# Nanobody design against a ParB/Sulfiredoxin domain-containing protein

The target, a ParB/Sulfiredoxin domain-containing protein from the TACK group: MTVFVLEILLLDISNLLSHENVVKDRVASLSSRILRDGFIKKAIAVDKSSFVVLDGHHRVEAARKIGLRRIPAIVLDYSSERVIVTPYNIRKEDVIRAALEGKRFPPKTTRHMISLEGHLFHISRIEPDVRLDIKALR

The starting nanobody, 118 residues long: QVQLQESGGGLVQAGGSLRLSCAASGTIVSDNVMGWYRQAPGKERELVAGILRNGNTVYADSVKSRFTISRDNAKNTVYLQMNSLKPEDTAVYYCAAYLPLRSGKKYWGQGTQVTVSS

Computed backbone of the complex, before any changes:
């Protein structure tokens, strides 16, 4: 059993720091789908020490575009050796610095992985499925 | 009310050192992401150093190994030790607090001038 205890929190979008730019067309299509569905379907991943977004930048921007105030998130310890940023030439310090300075990476620059029981997965594997009515997130 | 008060700026010759202080009130520095930013005339404000809630630090490449951010939780104060100063370090230095658990706002101090003469 890993020591990751995953609690889903509703975080104010204004509290989040992005480290990576988004693709505008993808934000537009995702925002339209969320409006059509009426629900957010998946939590994002955020660092507990900085509230830097580790995964879910398009979901954050889509939620912002449609006027949501909050988004479901899991809050992780990014300093944990089990959380890994790729490619190899990007360090966690680089991610945090980009977010704090507001000089975001180009889209699709980083990919965050999680080590579970000796196997490496994309961090989205531990992002819970949710069904949160967007009316409750305004 | 969150307030940040910088001190320790001044005029110094190249190669010298200064220590900036940022005394915080209305918040606990260890609950925040604390940072030092600087703005030179005609340039954008840029990150110099940050200290996260867990104590981890980040630095701009231009100041790495020369500057050190630290905090003293008992005094509720964040410091920037600046060594081997260069004329290009001349700027107004601002303390900032980002409170991820309370508000979406970043709070700024008034700034302290650092001037490095050649």
């Amino acid at each position: 059993m890993t020591v990751f205890v995953l609690e889903i929190l509703l975080l104010d979008i204004s509290n989040l720091l992005s480290h990576e730019n988004v693709v505008k067309d993808r934000v537009a299509s995702l925002s339209s789908r969320i409006l059509r569905d009426g629900f957010i379907k998946k939590a994002i991943a955020v660092d507990k020490s900085s509230f830097v977004v580790l995964d879910g930048h398009h979901r954050v921007e889509a939620a912002r575009k449609i006027g949501l105030r909050r988004i479901p998130a899991i809050v992780l310890d990014y300093s944990s050796e089990r959380v890994i940023v790729t490619p190899y030439n990007i360090r966690k310090e680089d991610v945090i610095r980009a977010a704090l300075e507001g000089k975001r990476f180009p889209p699709k620059t980083t990919r965050h992985m999680i080590s579970l029981e000796g196997h490496l997965f994309h961090i989205s594997r531990i992002e819970p499925d949710v069904r949160l009515d967007i009316k409750a997130l305004r | 009310q969150v307030q940040l008060q910088e001190s320790g700026g001044g005029l110094v010759q190249a190669g010298g050192s200064l220590r900036l202080s940022c005394a915080a009130s209305g918040t606990i520095v260890s609950d925040n992401v604390m940072g030092w930013y600087r703005q030179a005339p005609g340039k954008e404000r840029e990150l110099v150093a940050g200290i996260l809630r867990n104590g981890n630090t980040v630095y701009a490449d231009s100041v790495k190994s020369r500057f050190t951010i630290s905090r003293d939780n008992a005094k509720n104060t964040v410091y920037l030790q600046m060594n081997s100063l260069k004329p290009e370090d001349t700027a107004v230095y601002y303390c900032a607090a980002y409170l991820p658990l309370r508000s979406g706002k970043k709070y700024w101090g008034q700034g302290t001038q650092v001037t490095v003469s050649s």

The site combines the target's Lys48–Phe51 loop, a helical face bearing Glu93, Ile96, Arg97, Leu100 and Glu101, and a patch around Ser14, Asn15 and Leu17. The nanobody's CDR2 meets the loop and helix, its framework also touches the helix, and CDR3 reaches Asn15 and Phe51. Numbering is sequential along each chain and follows no antibody scheme.

All structures and binding effects here are computed, and none is measured. Each mutant is compared with the parent sequence, the best design up to that point.

## 1. Leucine 52 to isoleucine and proline 100 to isoleucine

The predicted effect of this pair on binding is favorable. In CDR2, Ile52 packs against the target's Ser49, Ser50 and Ile96, as leucine does. In CDR3, Ile100 keeps the backbone hydrogen bond to the target's Asn15 and the packing on Phe51, and also reaches Ser50.

Nearby, the binder's Val58 gains contact with the target's Arg97, while framework Leu47 loses that contact and its backbone bond to Glu101. A like-charge approach between the binder's Glu46 and the target's Glu101 also disappears. Fuller packing may explain the gain, though neither swap is tested alone. Both enter the parent sequence.

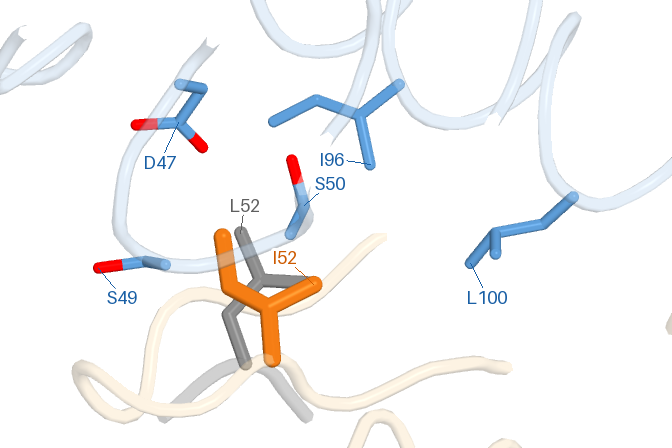
Leucine 52 to isoleucine beside the target's Ser49, Ser50 and Ile96, with the old side chain gray, the new one orange and target residues blue. In every panel, a dashed line is a polar contact in that particular model; the description keeps to bonds found in a majority of the models.

## 2. Serine 103 to arginine

I'd call this swap about neutral for predicted binding. Ser103 in CDR3 only grazes the target's Ser14 and Asn15. Arginine reaches farther and forms a salt bridge with the target's Asp12, but also lies against the positively charged Arg69. Attraction and repulsion plausibly cancel, and the parent sequence stands.

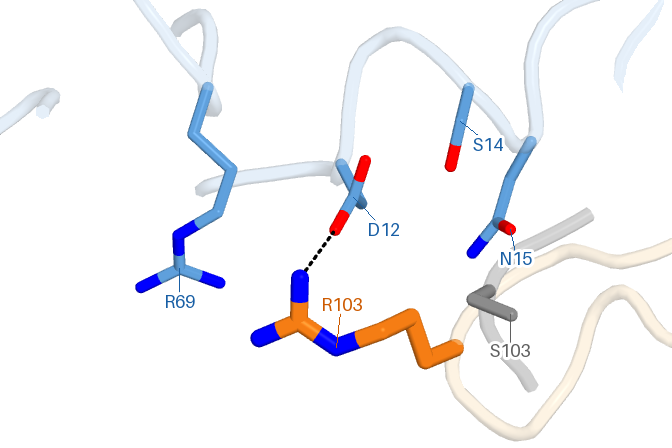
Serine 103 to arginine, with the target's Asp12, Ser14, Asn15 and Arg69.

## 3. Valine 33 to isoleucine and serine 103 to aspartate

When these swaps are applied, modelled binding strengthens. Ile33 in CDR1 covers the same target residues as valine, Ser50 and Leu100, with an extra carbon to bury. Asp103, like serine, only skims the target's Ser14 and Asn15. The binder's Leu101 also regains its packing on the target's Phe51. A snugger nonpolar fit could be responsible, but the contacts cannot apportion the credit. Both swaps carry forward.

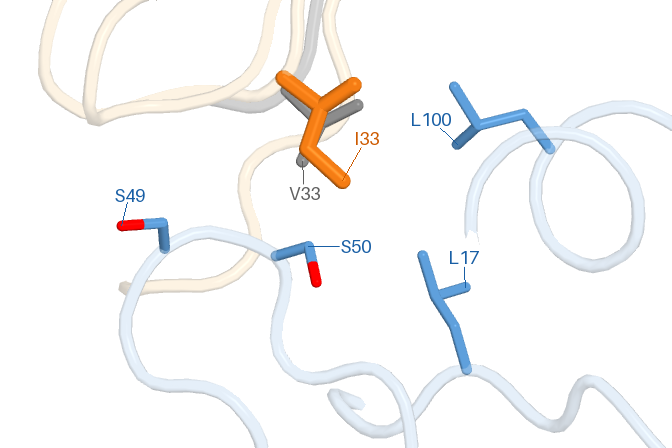
Valine 33 to isoleucine among the target's Leu17, Ser49, Ser50 and Leu100.

## 4. Glycine 50 to asparagine and aspartate 103 to serine

Following these swaps, the nanobody is expected to bind far less tightly. In the parent sequence, Gly50 of CDR2 lightly brushes the target's Leu100, and Asp103 sits at the edge of the site. The mutant cannot be placed reliably on the target, so its contacts are unknown. Earlier designs accommodate Ser103, which casts suspicion on Asn50: there may be no room for its polar side chain. Neither swap is kept.

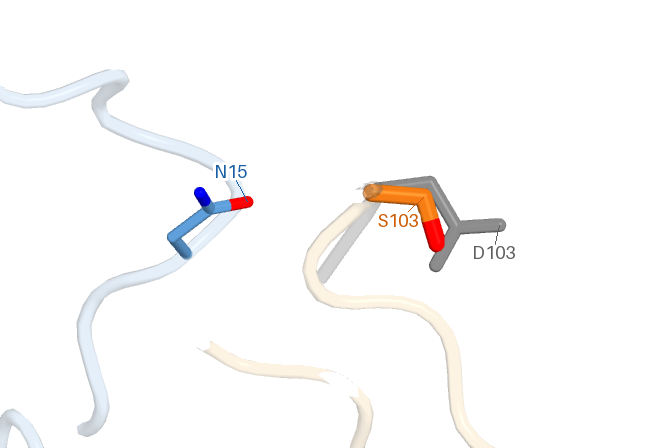
Aspartate 103 to serine near the target's Asn15, with the mutant overlaid on the parent's pose.

## 5. Glycine 50 to asparagine and glycine 104 to tyrosine

This pair is predicted to disfavor complex formation strongly. Again, no dependable binding arrangement emerges. In the parent sequence, Gly104 of CDR3 hydrogen-bonds through its backbone to the target's Asn15, a close approach that a bulky ring could obstruct. Asn50 is common to this mutant and the previous one, but either glycine replacement could do harm. The parent sequence keeps both glycines.

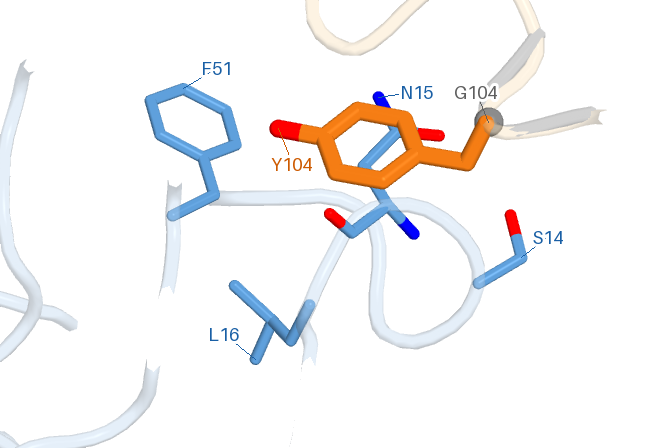
Glycine 104 to tyrosine, overlaid on the parent's pose, with the target's Ser14, Asn15, Leu16 and Phe51.

## 6. Asparagine 56 to glycine and tyrosine 98 to threonine

Consider these two together: they leave predicted binding about the same. Asn56 in CDR2 has only a glancing contact with the target's Ser79, while Tyr98 in CDR3 now rests on the target's Leu100. Neither smaller replacement holds a lasting contact. This suggests that both original side chains contribute little, unless the swaps offset each other. The parent sequence is unchanged.

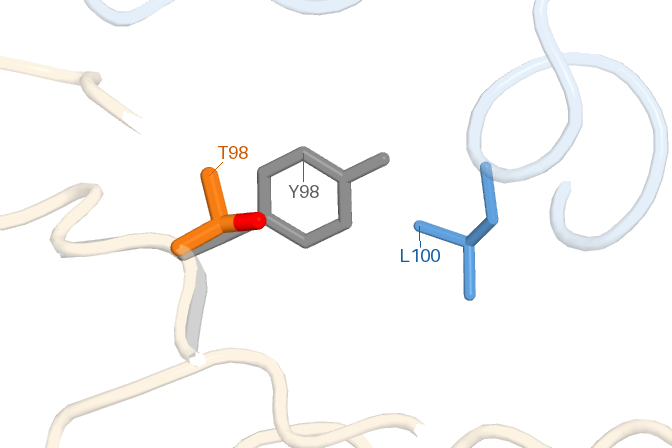
Tyrosine 98 to threonine, with the target's Leu100.

## 7. Tyrosine 98 to arginine

The computed effect of this swap on binding is favorable. Where tyrosine leans on the target's Leu100, arginine packs against Leu17, and the binder's Ile33 now reaches Leu17 too. No salt bridge appears. Arginine's long, flexible stem can serve as a nonpolar surface, so the benefit may come from enclosing Leu17 more fully. Arg98 joins the parent sequence.

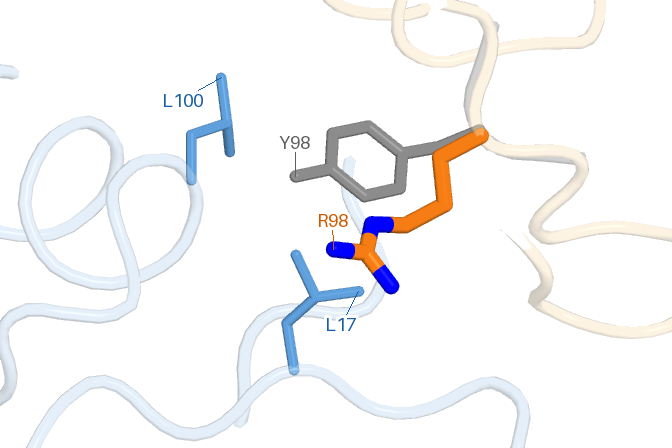
Tyrosine 98 to arginine, with the target's Leu17 and Leu100.

## 8. Arginine 53 to serine and glycine 104 to valine

I'd call this pair a heavy loser for predicted binding. Arg53 in CDR2 hydrogen-bonds to the backbone of the target's Lys48 and packs on Ser49. Serine loses both interactions, though it keeps the backbone pairing with Ser49 and adds a side-chain bond to that backbone. Val104 packs on the target's Ser14 and Asn15 but forfeits glycine's backbone bond to Asn15.

The binder's Ile52 picks up the target's Ile96 again, while Ile33 slips off Leu17. The new packing apparently cannot make up for what is lost, and both swaps are dropped.

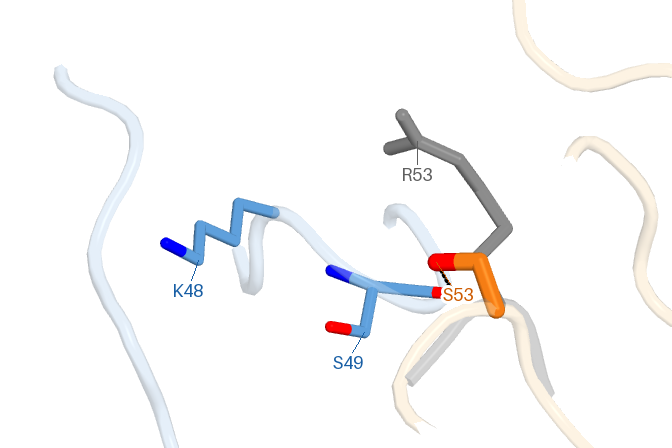
Arginine 53 to serine beside the target's Lys48 and Ser49.

## 9. Valine 58 to asparagine and aspartate 103 to threonine

With these swaps applied, modelled binding weakens sharply. Val58 in CDR2 lies across the target's Glu93, Ile96 and Arg97. Asparagine bonds to the Arg97 backbone but packs only on Ile96. Thr103 stays as peripheral as aspartate. The binder's Leu47 gains the target's Leu100, and Ile33 loses Leu17.

Putting a polar amide where valine covers the helix is a plausible cause, although losing the charge at 103 may also matter. The parent sequence stands.

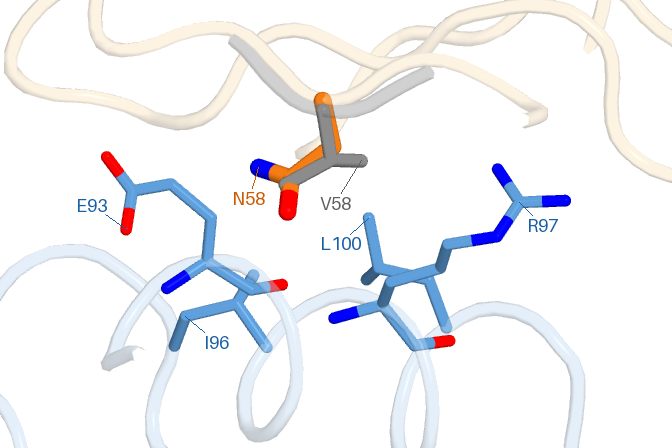
Valine 58 to asparagine against the target's Glu93, Ile96, Arg97 and Leu100.

## 10. Arginine 102 to threonine

After this swap, the nanobody is expected to bind about as tightly as the parent sequence. Residue 102 in CDR3 hydrogen-bonds to the target's Asn15 through its backbone, and threonine does so just as arginine does. The side chain seems to matter little. Arg102 stays.

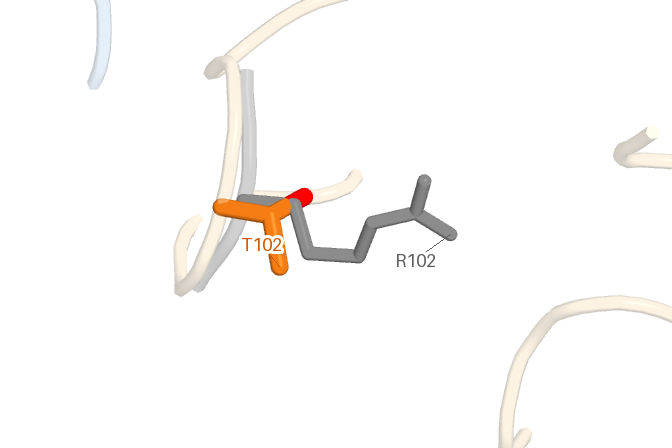
Arginine 102 to threonine, with no target residue near enough to be drawn.

## 11. Isoleucine 52 to threonine

In the predictions, this swap strongly disfavors complex formation. Ile52 packs on the target's Ser49 and Ser50, whereas threonine reaches only Ser49, and the binder's Ile33 loses the target's Leu17. Threonine is branched like isoleucine but shorter and more polar. Since leucine also packs well here, nonpolar bulk seems to be what counts, even beside serines. Ile52 is retained.

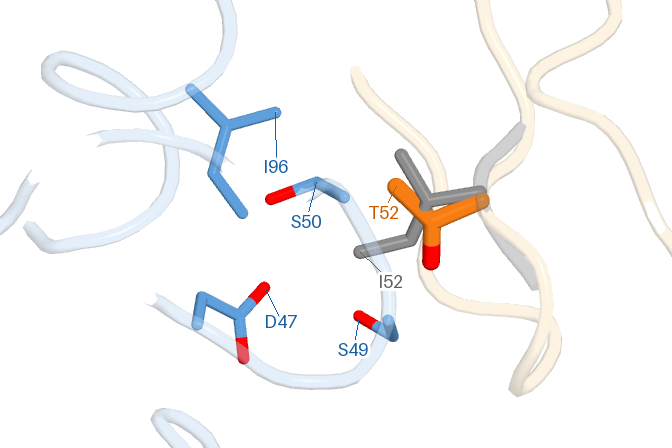
Isoleucine 52 to threonine, with the target's Asp47, Ser49, Ser50 and Ile96.

## 12. Tyrosine 59 to histidine and leucine 101 to aspartate

Take these two together: they greatly hurt predicted binding. Tyr59 in CDR2 makes backbone hydrogen bonds to the target's Glu93 and Arg97, while histidine merely grazes Arg97. In CDR3, Asp101 gives up leucine's packing on the target's Phe51, a poor partner for a carboxylate.

The binder's Lys64 loses its salt bridge to the target's Glu93, and Ile33 loses Leu17. New contacts from the binder's Ile52, Asp61 and Arg98, to Ile96, Arg97 and Ser14 respectively, do not appear to compensate. Either swap could drive the loss, and neither is kept.

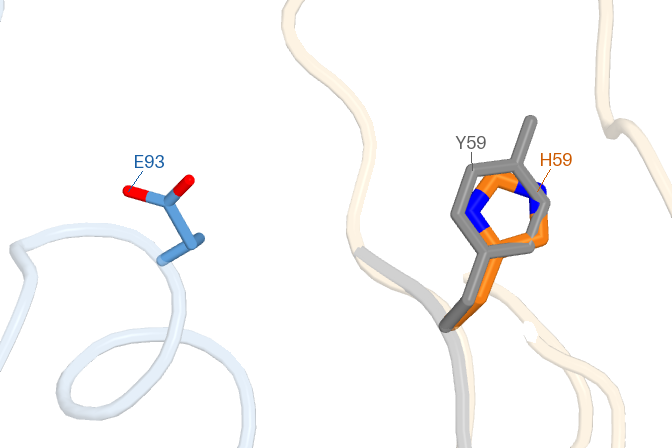
Tyrosine 59 to histidine near the target's Glu93.

## 13. Arginine 53 to serine

On its own, this swap has an unfavorable computed effect on binding. Serine still packs on and hydrogen-bonds to the target's Ser49, but the bond to the Lys48 backbone is gone, as is the binder's Ile33 contact with Leu17. Arginine's reach probably matters. The loss is smaller than in mutant 8, suggesting that Val104 adds its own penalty there. Arg53 stays.

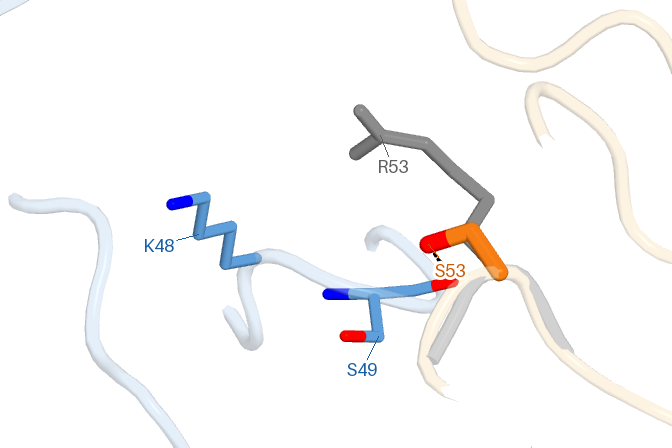
Arginine 53 to serine, with the target's Lys48 and Ser49.

## 14. Leucine 101 to asparagine

I'd call this swap a loser for predicted binding. Leucine packs against the target's Phe51, which the similarly sized but polar asparagine hardly reaches. The binder also loses the backbone bond from Arg102 to Asn15 and the packing of Ile33 on Leu17. Together with Asp101 in mutant 12, this suggests that a hydrophobic side chain on Phe51 steadies CDR3. The parent sequence keeps Leu101.

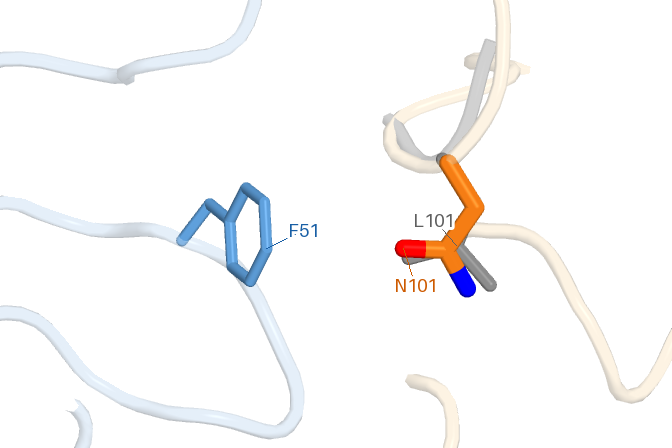
Leucine 101 to asparagine beside the target's Phe51.

## 15. Isoleucine 33 to leucine

When this swap is applied, modelled binding stays about the same. Leucine keeps the target's Leu17 and Ser50 but lets go of Leu100. The binder's Leu47 gains a backbone bond to the target's Glu101, its Glu46 moves near that like charge, and its Arg102 loses the bond to Asn15. These shifts may balance out. Ile33 remains.

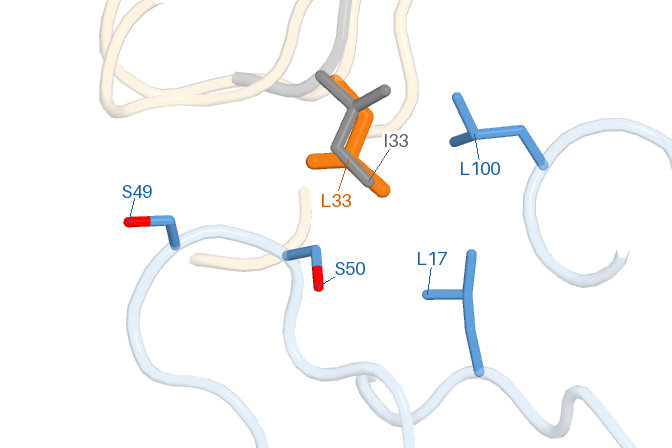
Isoleucine 33 to leucine among the target's Leu17, Ser49, Ser50 and Leu100.

## The best design and what the target wants

The best design is mutant 7: QVQLQESGGGLVQAGGSLRLSCAASGTIVSDNIMGWYRQAPGKERELVAGIIRNGNTVYADSVKSRFTISRDNAKNTVYLQMNSLKPEDTAVYYCAARLILRDGKKYWGQGTQVTVSS

It carries Ile33, Ile52, Arg98, Ile100 and Asp103. Its interface is modelled with confidence, and it is predicted to bind far better than the starting nanobody.

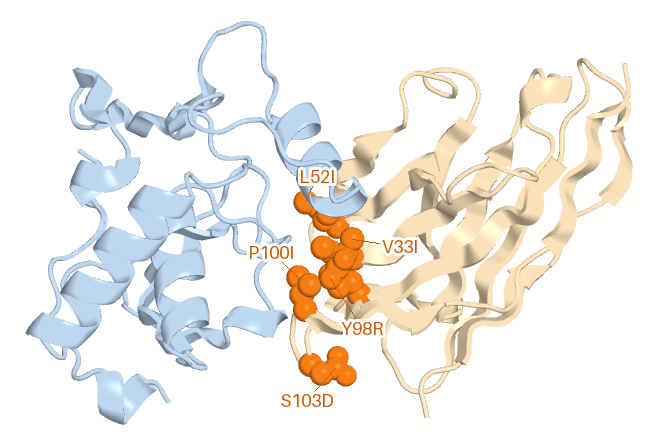
The final complex, with the target pale blue, the binder pale orange and the side chains that differ from the start as orange spheres.

The predictions favor nonpolar packing at the core: isoleucine or leucine at binder position 33 against the target's Leu17 and Ser50, Ile52 on Ser49 and Ser50, Val58 across the helix, and Ile100 and Leu101 on Phe51. Arg98 adds cover on Leu17.

Around that core, the favored design uses the binder's Arg53 and Asn54 to bond to the target's Lys48–Ser49 stretch, Tyr37 to the Leu100 backbone, and Tyr59 and Lys64 to the helix at Glu93 and Arg97. The CDR3 backbone at 100, 102 and 104 holds the target's Asn15. Binder positions 102 and 103 tolerate some variation.

The predictions argue against polar replacements at 52 and 101 and against shortening Arg53. On the less direct evidence of paired swaps, they also discourage asparagine at 58, histidine at 59 and replacing the glycines at 50 and 104.